Mutating an antibody Fv against a HicA family toxin

The target is a bacterial HicA family toxin from a type II toxin-antitoxin system.

Target sequence: MTSADRTLAKMRQNPRDWRIDDLKAVADRLGIDWDHSGTSHCVFRHPGASHLSVPAHRPILPIYIRRFLALVDAVTKGAS

Starting antibody Fv, numbered sequentially along each chain: VH: QVQLVQSGAEVKKPGASVKVSCKASGYNFLDGDLHWVRQAPGQGLEWMGRIIPFLNIAKYAPRLQDRVTMTRDTSTSTVYMELSSLRSEDTAVYYCARSKKFSLAYWGQGTTVTVSS VL: DVVMTQSPLSLPVTLGQPASISCKSSQSLVDDNGLAFLNWFQQRPGQSPRRLIYWGSKLDSGVPDRFSGSGSGTDFTLKISRVEAEDVGVYYCMQTRTLTSTFGQGTRLEIK

Predicted starting complex, target first:
Amino acid sequence: MTSADRTLAKMRQNPRDWRIDDLKAVADRLGIDWDHSGTSHCVFRHPGASHLSVPAHRPILPIYIRRFLALVDAVTKGAS
Amino acid sequence: QVQLVQSGAEVKKPGASVKVSCKASGYNFLDGDLHWVRQAPGQGLEWMGRIIPFLNIAKYAPRLQDRVTMTRDTSTSTVYMELSSLRSEDTAVYYCARSKKFSLAYWGQGTTVTVSS
Amino acid sequence: DVVMTQSPLSLPVTLGQPASISCKSSQSLVDDNGLAFLNWFQQRPGQSPRRLIYWGSKLDSGVPDRFSGSGSGTDFTLKISRVEAEDVGVYYCMQTRTLTSTFGQGTRLEIK
Repeated sequence: MTSADRTLAKMRQNPRDWRIDDLKAVADRLGIDWDHSGTSHCVFRHPGASHLSVPAHRPILPIYIRRFLALVDAVTKGAS
Repeated sequence: QVQLVQSGAEVKKPGASVKVSCKASGYNFLDGDLHWVRQAPGQGLEWMGRIIPFLNIAKYAPRLQDRVTMTRDTSTSTVYMELSSLRSEDTAVYYCARSKKFSLAYWGQGTTVTVSS
Repeated sequence: DVVMTQSPLSLPVTLGQPASISCKSSQSLVDDNGLAFLNWFQQRPGQSPRRLIYWGSKLDSGVPDRFSGSGSGTDFTLKISRVEAEDVGVYYCMQTRTLTSTFGQGTRLEIK
């Protein structure tokens, strides 16, 4: 019942109209490290998956939301 | 300040179950994951598993997978570790720990569980 | 499971002298970007473990700079440049490269 719970479920239902801060919030919940220092891209990293670079300007294209969700799935399933 | 406060010592008989709690404070409980690590008397550290409180999902050490369950209660910022079918070799101090930077940055005080007939 | 092997298992050291502890893993702990998922912990007698080093060589906040970590791939080392009395305890390496973390068996450091 947190806003972050609803965010992840909503991303799975509709990958449109998300901001980079939405991805960062989900990453913080899941222990996914992110680095957005000084660039137009945010890099997401976890030992359970390959890292992911996302262009941070709005709107984030749906393909990157789907790739982020794939990263989340790899982290939660334990794939490596 | 991040604090992990664990429930008190337990004495159990073989075949019983034990449920240890770990109450987190000083950070957003839904951020990251919490791990359980145990240490039998005079022995090294053994990783038992971790829970992601945000999703209420866990990953367990293969050796313990059949007997361990980790859960959480978001309303009390508390994680639980339950170990069933206890044996004498399960006698140990059980620690919870908060992960940061893919490492166990903050540790609870430990909970002694003694399994004896 | 990734097997972590520490050596030595017992390490008597004279006060003020250096100490070195080895940790070897059964597979590489370094990712595609060179980040090492190797951690070091200290456990003083009667206490909970305390993190010393993460990412192979990053010193945790509040840890004295006489502690250092080095290594890559499968071979990692914890060094204490000058051992002090408060350094007595057991030292553990831990890998977090995979989702099923594992510890080394520990190295007991004692004075003399």

All the structures and binding outcomes described here are computational predictions, not measurements.

The first trial makes heavy-chain N28H, replacing an asparagine in CDR-H1 that only grazes the target's Arg29. The modelled interaction stays about the same, so the starting design remains the incumbent. The histidine packs against Arg29 and hydrogen-bonds to it, while light-chain Leu35 loses its packing on the target's Arg45. The gain and the loss may cancel.

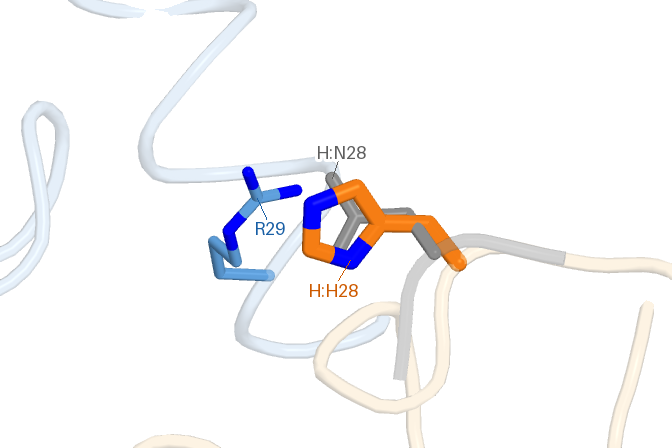
Heavy-chain N28H beside the target's Arg29, with the old side chain in gray, the new one in orange and the target in blue. Throughout, dashed lines are the polar contacts of just the one model drawn; a bond that most other predictions lack is treated as absent in the text.

Trial 2 is heavy-chain R50K in CDR-H2, where the arginine brushes the target's Val75. The modelled interaction gets weaker, and the mutation is dropped. Lysine finds no steady contact. Nearby, heavy-chain Ile57 shifts from the target's Thr76 to Ser80, and heavy-chain Lys59 engages the target's Ala79. Since the charge is unchanged, arginine's reach or shape may help position this loop.

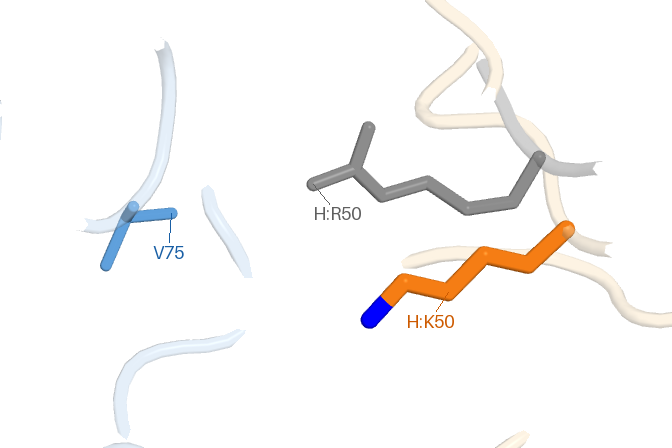
Heavy-chain R50K with the target's Val75.

Trial 3 pairs heavy-chain D31E with light-chain R97F. The aspartate forms a salt bridge with the target's Arg29, and the light-chain arginine, in CDR-L3, hydrogen-bonds to the backbone of the target's Pro47. By the model, this variant is less likely to bind, and the incumbent stays. Glutamate keeps the salt bridge but comes close to the target's Asp28, a like charge. Phenylalanine gives up the bond to Pro47 and makes a backbone hydrogen bond with the target's Gly48. Charge repulsion could explain the result, though either mutation might be responsible.

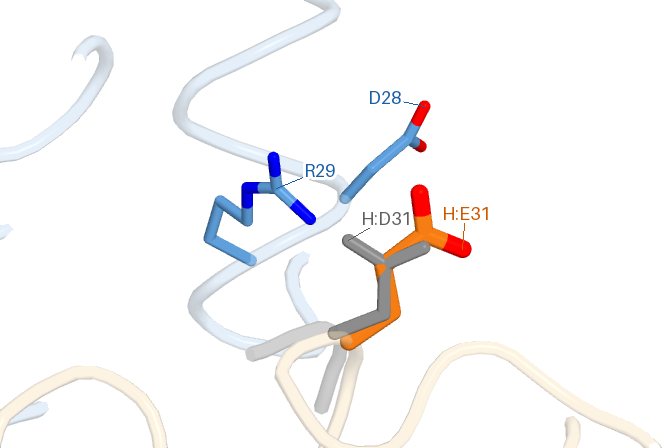
Heavy-chain D31E with the target's Asp28 and Arg29.

Heavy-chain N28D and G32V come together in trial 4. In this CDR-H1 pair, Asn28 hardly reaches the target's Arg29, while Gly32 hydrogen-bonds backbone to backbone with the target's Asp28 and Arg29. The modelled interaction gets far weaker, and neither mutation is kept. The model cannot place the variant on the target with confidence, so there are no new contacts to read. A branched valine may fit poorly where the backbones meet, but this trial alone cannot separate the mutations.

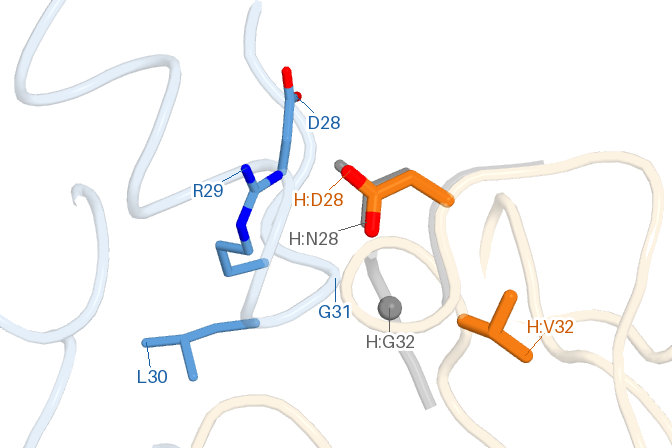
Heavy-chain G32V and N28D laid onto the incumbent's pose, with the target's Asp28, Arg29, Leu30 and Gly31.

Trial 5 changes the same backbone-bonded glycine alone, with heavy-chain G32H. The variant is far less likely to bind, by the model, and is discarded. Histidine only skims the target's Asp28, the backbone hydrogen bonds are gone, and heavy-chain Ile57 slides from the target's Thr76 to Ser80. The ring probably prevents the close approach that backbone pairing needs.

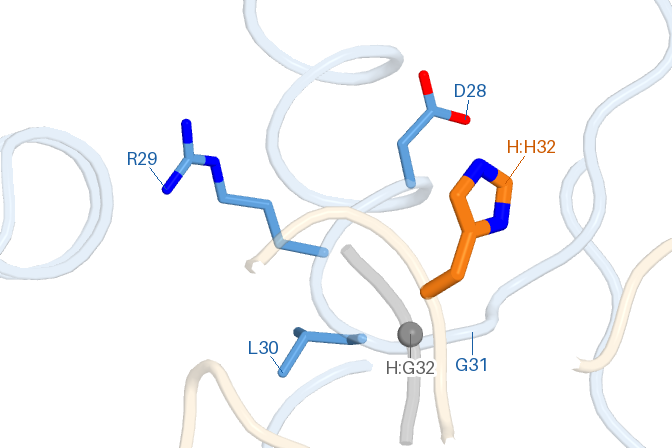
Heavy-chain G32H with the target's Asp28, Arg29, Leu30 and Gly31.

Trial 6 makes heavy-chain F102L in CDR-H3, where phenylalanine lies against the target's Asp33, Arg45, His46 and Pro47. The modelled interaction gets stronger, and this variant becomes the incumbent. Leucine touches the same residues, but its neighbours rearrange. Light-chain Phe37 moves from the target's Pro47 to Arg45, light-chain Leu99 picks up Pro47, and light-chain Arg97 trades its bond to Pro47 for a backbone bond with the target's Gly48. Heavy-chain Lys101 loses its salt bridge to the target's Asp33. The smaller side chain may let the light chain settle well enough to outweigh that loss.

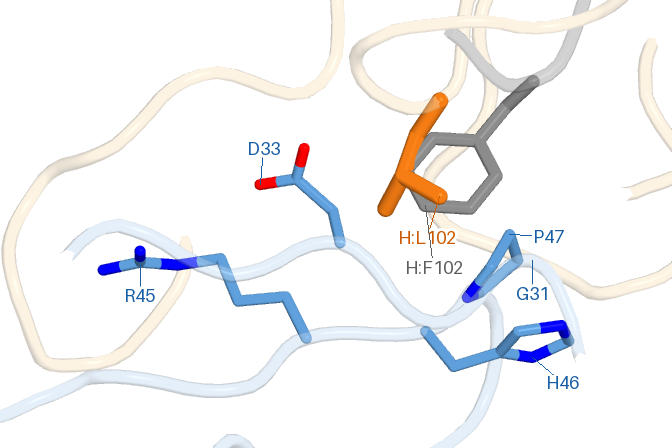
Heavy-chain F102L with the target's Asp33, Arg45, His46 and Pro47.

Trial 7 combines heavy-chain R50Y and light-chain L35M. The arginine now lightly touches the target's His46, Val75 and Ala79, and the leucine, in CDR-L1, rests on the target's Arg45. The result is a weaker modelled interaction, so the incumbent holds. Tyrosine just reaches His46, and methionine still packs against Arg45. Light-chain Trp55 gains contact with the target's Asp33, but heavy-chain Phe54 leaves the target's Leu30, light-chain Phe37 leaves Arg45, and light-chain Asn33 loses a hydrogen bond to the target's His51. These scattered losses suggest a shifted fit that cannot be pinned on either mutation.

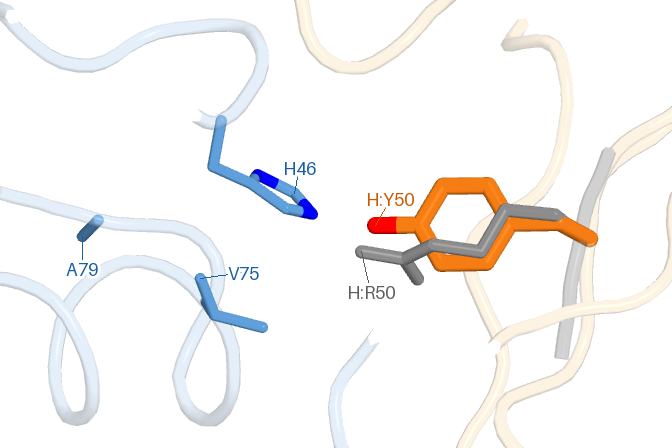
Heavy-chain R50Y with the target's His46, Val75 and Ala79.

In trial 8, heavy-chain D31S replaces the aspartate bridged to the target's Arg29, and heavy-chain K59Y replaces a CDR-H2 lysine that grazes the target's Gly78, Ala79 and Ser80. Binding becomes far less likely, by the model, and both are dropped. Serine hydrogen-bonds to the backbone of the target's Asp28. Tyrosine bonds to the backbone of the target's Val75 and packs against Gly78 and Ala79, while light-chain Leu99 loses Gly78. The new contacts may not repay the missing salt bridge, although the tyrosine could carry its own cost.

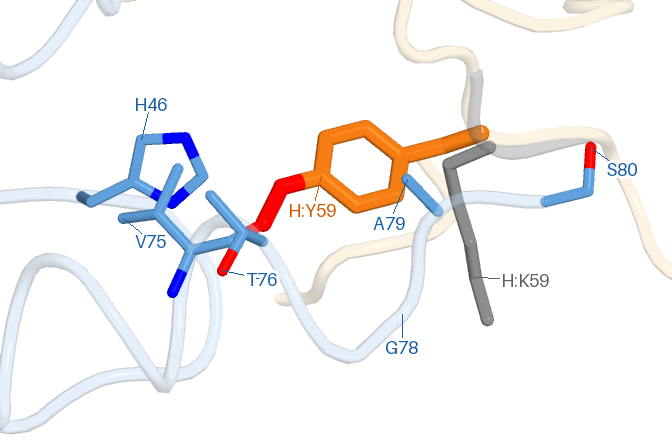
Heavy-chain K59Y with the target's Val75, Gly78, Ala79 and Ser80.

Trial 9 is heavy-chain G32Q, at the glycine paired with the backbone of the target's Asp28 and Arg29. The modelled interaction is essentially unchanged, and glycine stays. Glutamine keeps the backbone bond to Asp28. Heavy-chain Arg50 gains a hold on the target's Ala79, while heavy-chain Asp31 nears the like-charged Asp28 and light-chain Asn33 loses its bond to the target's His51. The position can evidently take a side chain, perhaps provided it is flexible enough to preserve some backbone pairing.

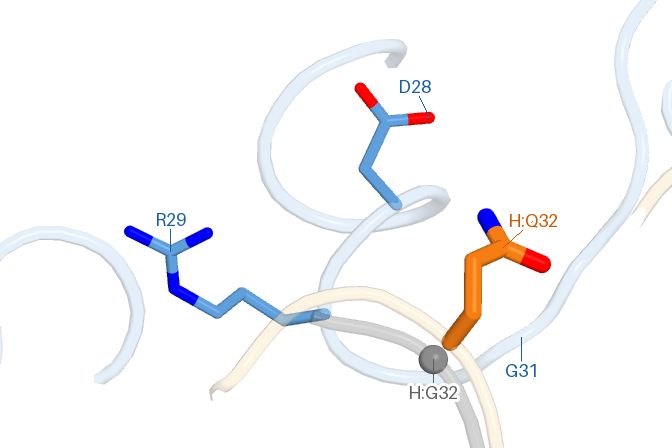
Heavy-chain G32Q with the target's Asp28, Arg29 and Gly31.

Trial 10 makes heavy-chain L30I and R50Y. The CDR-H1 leucine packs against the target's Arg29, and the heavy-chain arginine sits at the edge of the target's His46, Val75 and Ala79. The modelled interaction weakens sharply, leaving the incumbent in place. Isoleucine retains Arg29, and both the tyrosine and heavy-chain Lys59 engage Ala79, but heavy-chain Leu102 comes off His46. Every variant lacking heavy-chain Arg50 has lost ground, which casts suspicion on R50Y without clearing L30I.

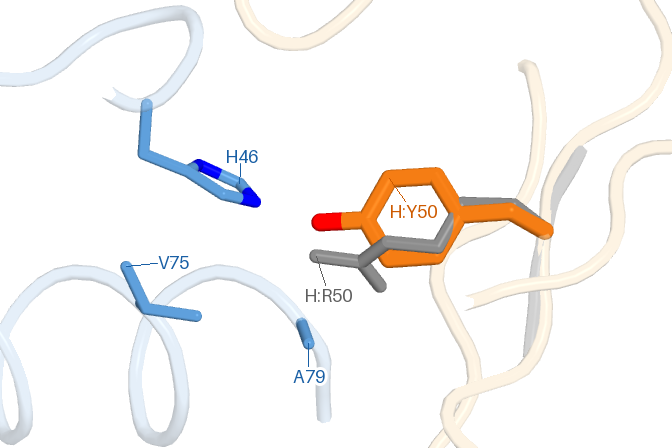
Heavy-chain R50Y beside the target's His46, Val75 and Ala79.

Trial 11 brings light-chain F37Y and L99I. The phenylalanine in CDR-L1 rests against the target's Arg45, and the leucine in CDR-L3 against the target's Pro47 and Gly78. By the model, the variant is more likely to bind, so both mutations join heavy-chain F102L in the incumbent. Tyrosine keeps the packing on Arg45 and adds a hydrogen bond to it, whereas isoleucine only brushes the target's Pro47, Gly48 and Gly78. A ring bearing a hydroxyl suits arginine and is a plausible source of the gain, but neither mutation is tested alone.

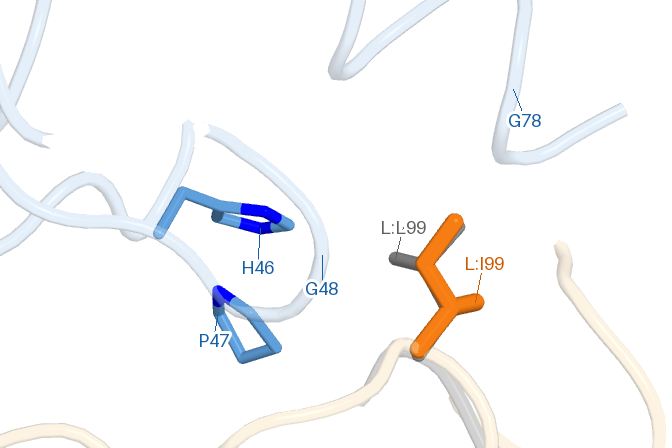
Light-chain L99I with the target's His46, Pro47, Gly48 and Gly78.

Light-chain L35W, in trial 12, changes the leucine that also lies against the target's Arg45. The modelled interaction gets much weaker, and leucine is retained. Tryptophan still packs against Arg45, but light-chain Asp31 loses its salt bridge to that arginine and light-chain Tyr37 loses its packing there. The large ring probably crowds out the arginine's other partners.

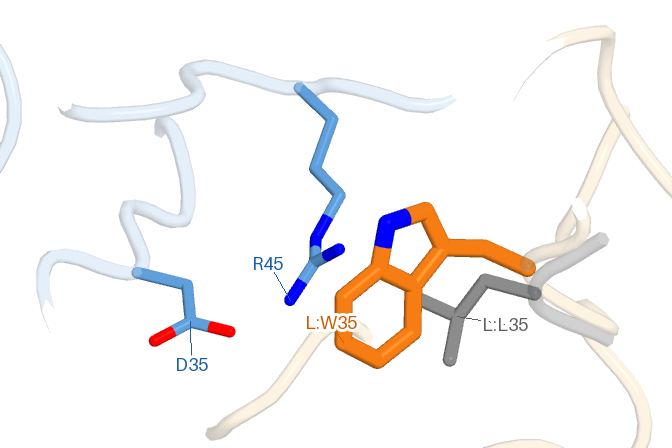
Light-chain L35W with the target's Asp35 and Arg45.

Trial 13 joins heavy-chain D33E and I57L. The CDR-H1 aspartate has no steady target contact, and the CDR-H2 isoleucine packs against the target's Thr76 and Ala79. The model finds binding about as likely as before, so neither is adopted. Glutamate reaches the target's Gly31 and hydrogen-bonds to its His46, while leucine keeps Thr76 but loses Ala79. Heavy-chain Asp31 also packs against the target's Asp28. These changes may offset one another, or each may matter little.

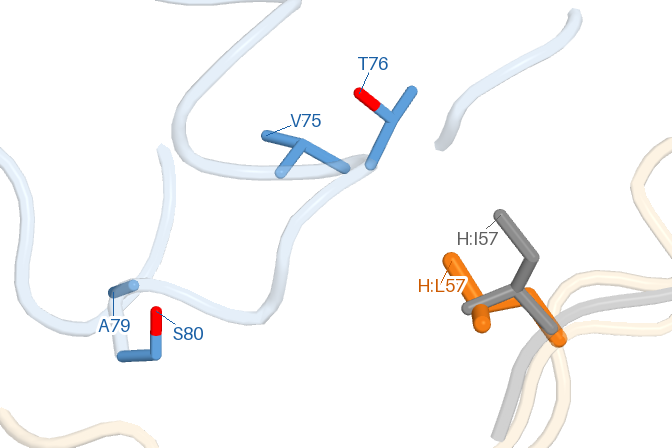
Heavy-chain I57L with the target's Val75, Thr76, Ala79 and Ser80.

Trial 14 makes heavy-chain F54V in CDR-H2, where the ring spreads across the target's Thr2, Ala4, Asp5, Arg29 and Leu30. The modelled interaction holds roughly steady, and the incumbent is unchanged. Valine keeps only Thr2 and Arg29. The contacts do not explain why so much packing can go at so little cost.

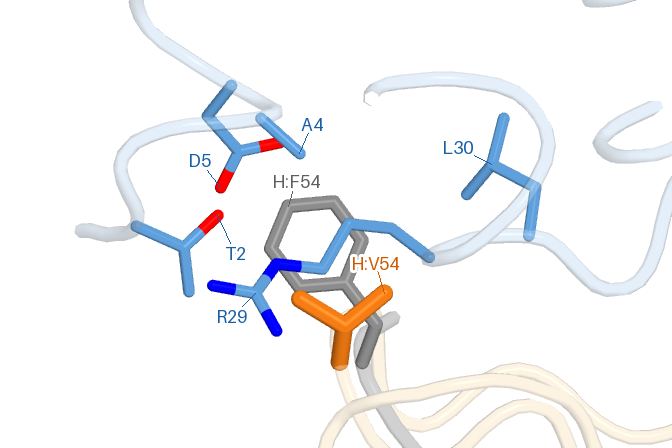
Heavy-chain F54V with the target's Thr2, Ala4, Asp5, Arg29 and Leu30.

In trial 15, heavy-chain N28D appears alone, at the asparagine that grazes the target's Arg29. The variant is about as likely to bind, by the model, and is not kept. Aspartate forms a salt bridge with Arg29, and heavy-chain Leu30 gains packing there. The bridge may add little because heavy-chain Asp31 already pairs with that arginine. Although the incumbent has changed since trial 4, this result points to G32V as the likelier cause of that loss.

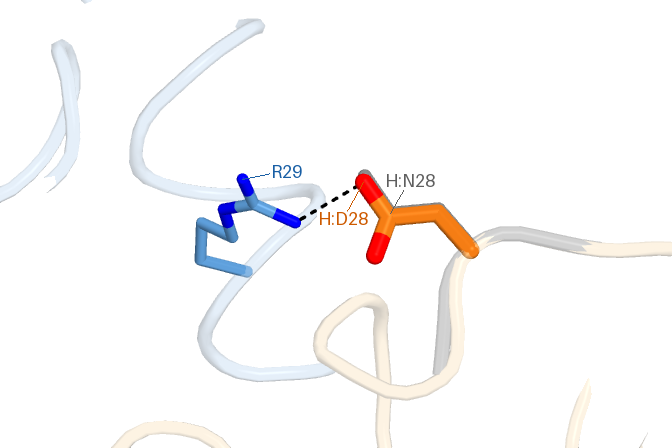
Heavy-chain N28D with the target's Arg29.

Trial 16 replaces the same lightly engaged asparagine through heavy-chain N28Y. The modelled interaction scarcely changes, and asparagine stays. Tyrosine packs against the target's Arg29, but as with histidine and aspartate, closer contact brings no clear benefit. The position appears to be peripheral.

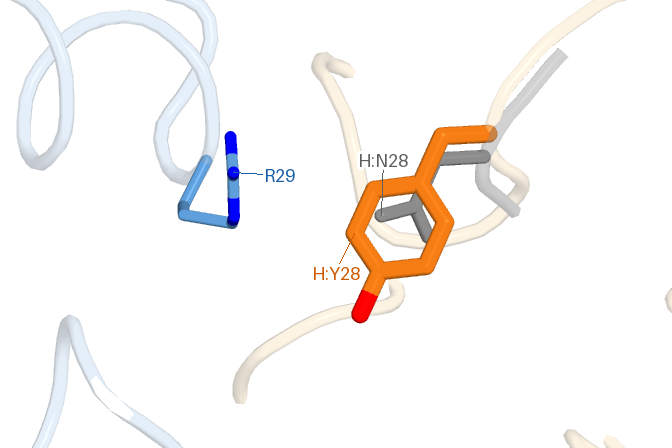
Heavy-chain N28Y with the target's Arg29.

The best design overall carries heavy-chain F102L with light-chain F37Y and L99I. By the model, it is far more likely to bind than the starting design, and its interface is predicted with confidence.

Final sequence: VH: QVQLVQSGAEVKKPGASVKVSCKASGYNFLDGDLHWVRQAPGQGLEWMGRIIPFLNIAKYAPRLQDRVTMTRDTSTSTVYMELSSLRSEDTAVYYCARSKKLSLAYWGQGTTVTVSS VL: DVVMTQSPLSLPVTLGQPASISCKSSQSLVDDNGLAYLNWFQQRPGQSPRRLIYWGSKLDSGVPDRFSGSGSGTDFTLKISRVEAEDVGVYYCMQTRTITSTFGQGTRLEIK

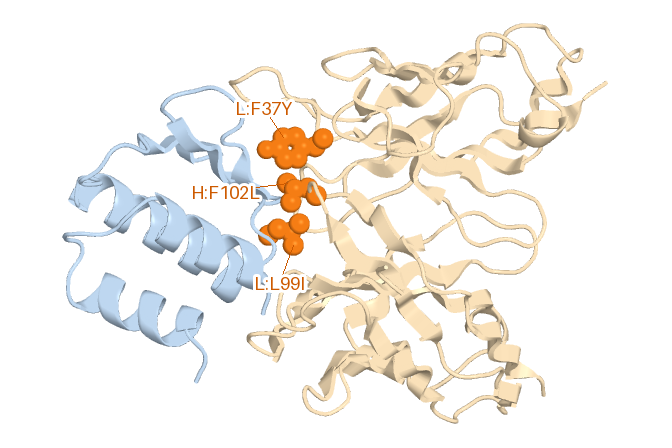
The whole final complex, with the target in pale blue, the binder in pale orange and the side chains that differ from the start as orange spheres.

The predictions favor a binder that fits closely around the target's Arg45 and the residues that follow it. At heavy-chain position 102, leucine is preferred to phenylalanine against the target's Asp33, Arg45, His46 and Pro47. The light chain surrounds Arg45 with a negative charge from Asp31, a modest hydrophobic side chain from Leu35 and a hydrogen-bonding ring from Tyr37, the last favored in company with Ile99. Light-chain Asn33 adds a hydrogen bond to the target's His51, and the backbone of light-chain Arg97 pairs with the target's Gly48.

At the target's Asp28 and Arg29, the predictions favor a short acidic side chain at heavy-chain position 31 and a residue at heavy-chain position 32 that allows backbone pairing, with glycine retained and glutamine tolerated. They also favor keeping heavy-chain Arg50, despite its faint direct contact. Hydrophobic CDR-H2 residues cover the target's Leu30, Thr76 and Ala79, with some latitude at heavy-chain positions 54 and 57, while extra contacts from heavy-chain position 28 bring no predicted gain.

The clearest things to avoid, by the model, are histidine and probably valine at heavy-chain position 32, tryptophan at light-chain position 35, and lysine at heavy-chain position 50. Tyrosine at that position and replacements of heavy-chain Asp31 also look unfavorable, though they appear only alongside other mutations.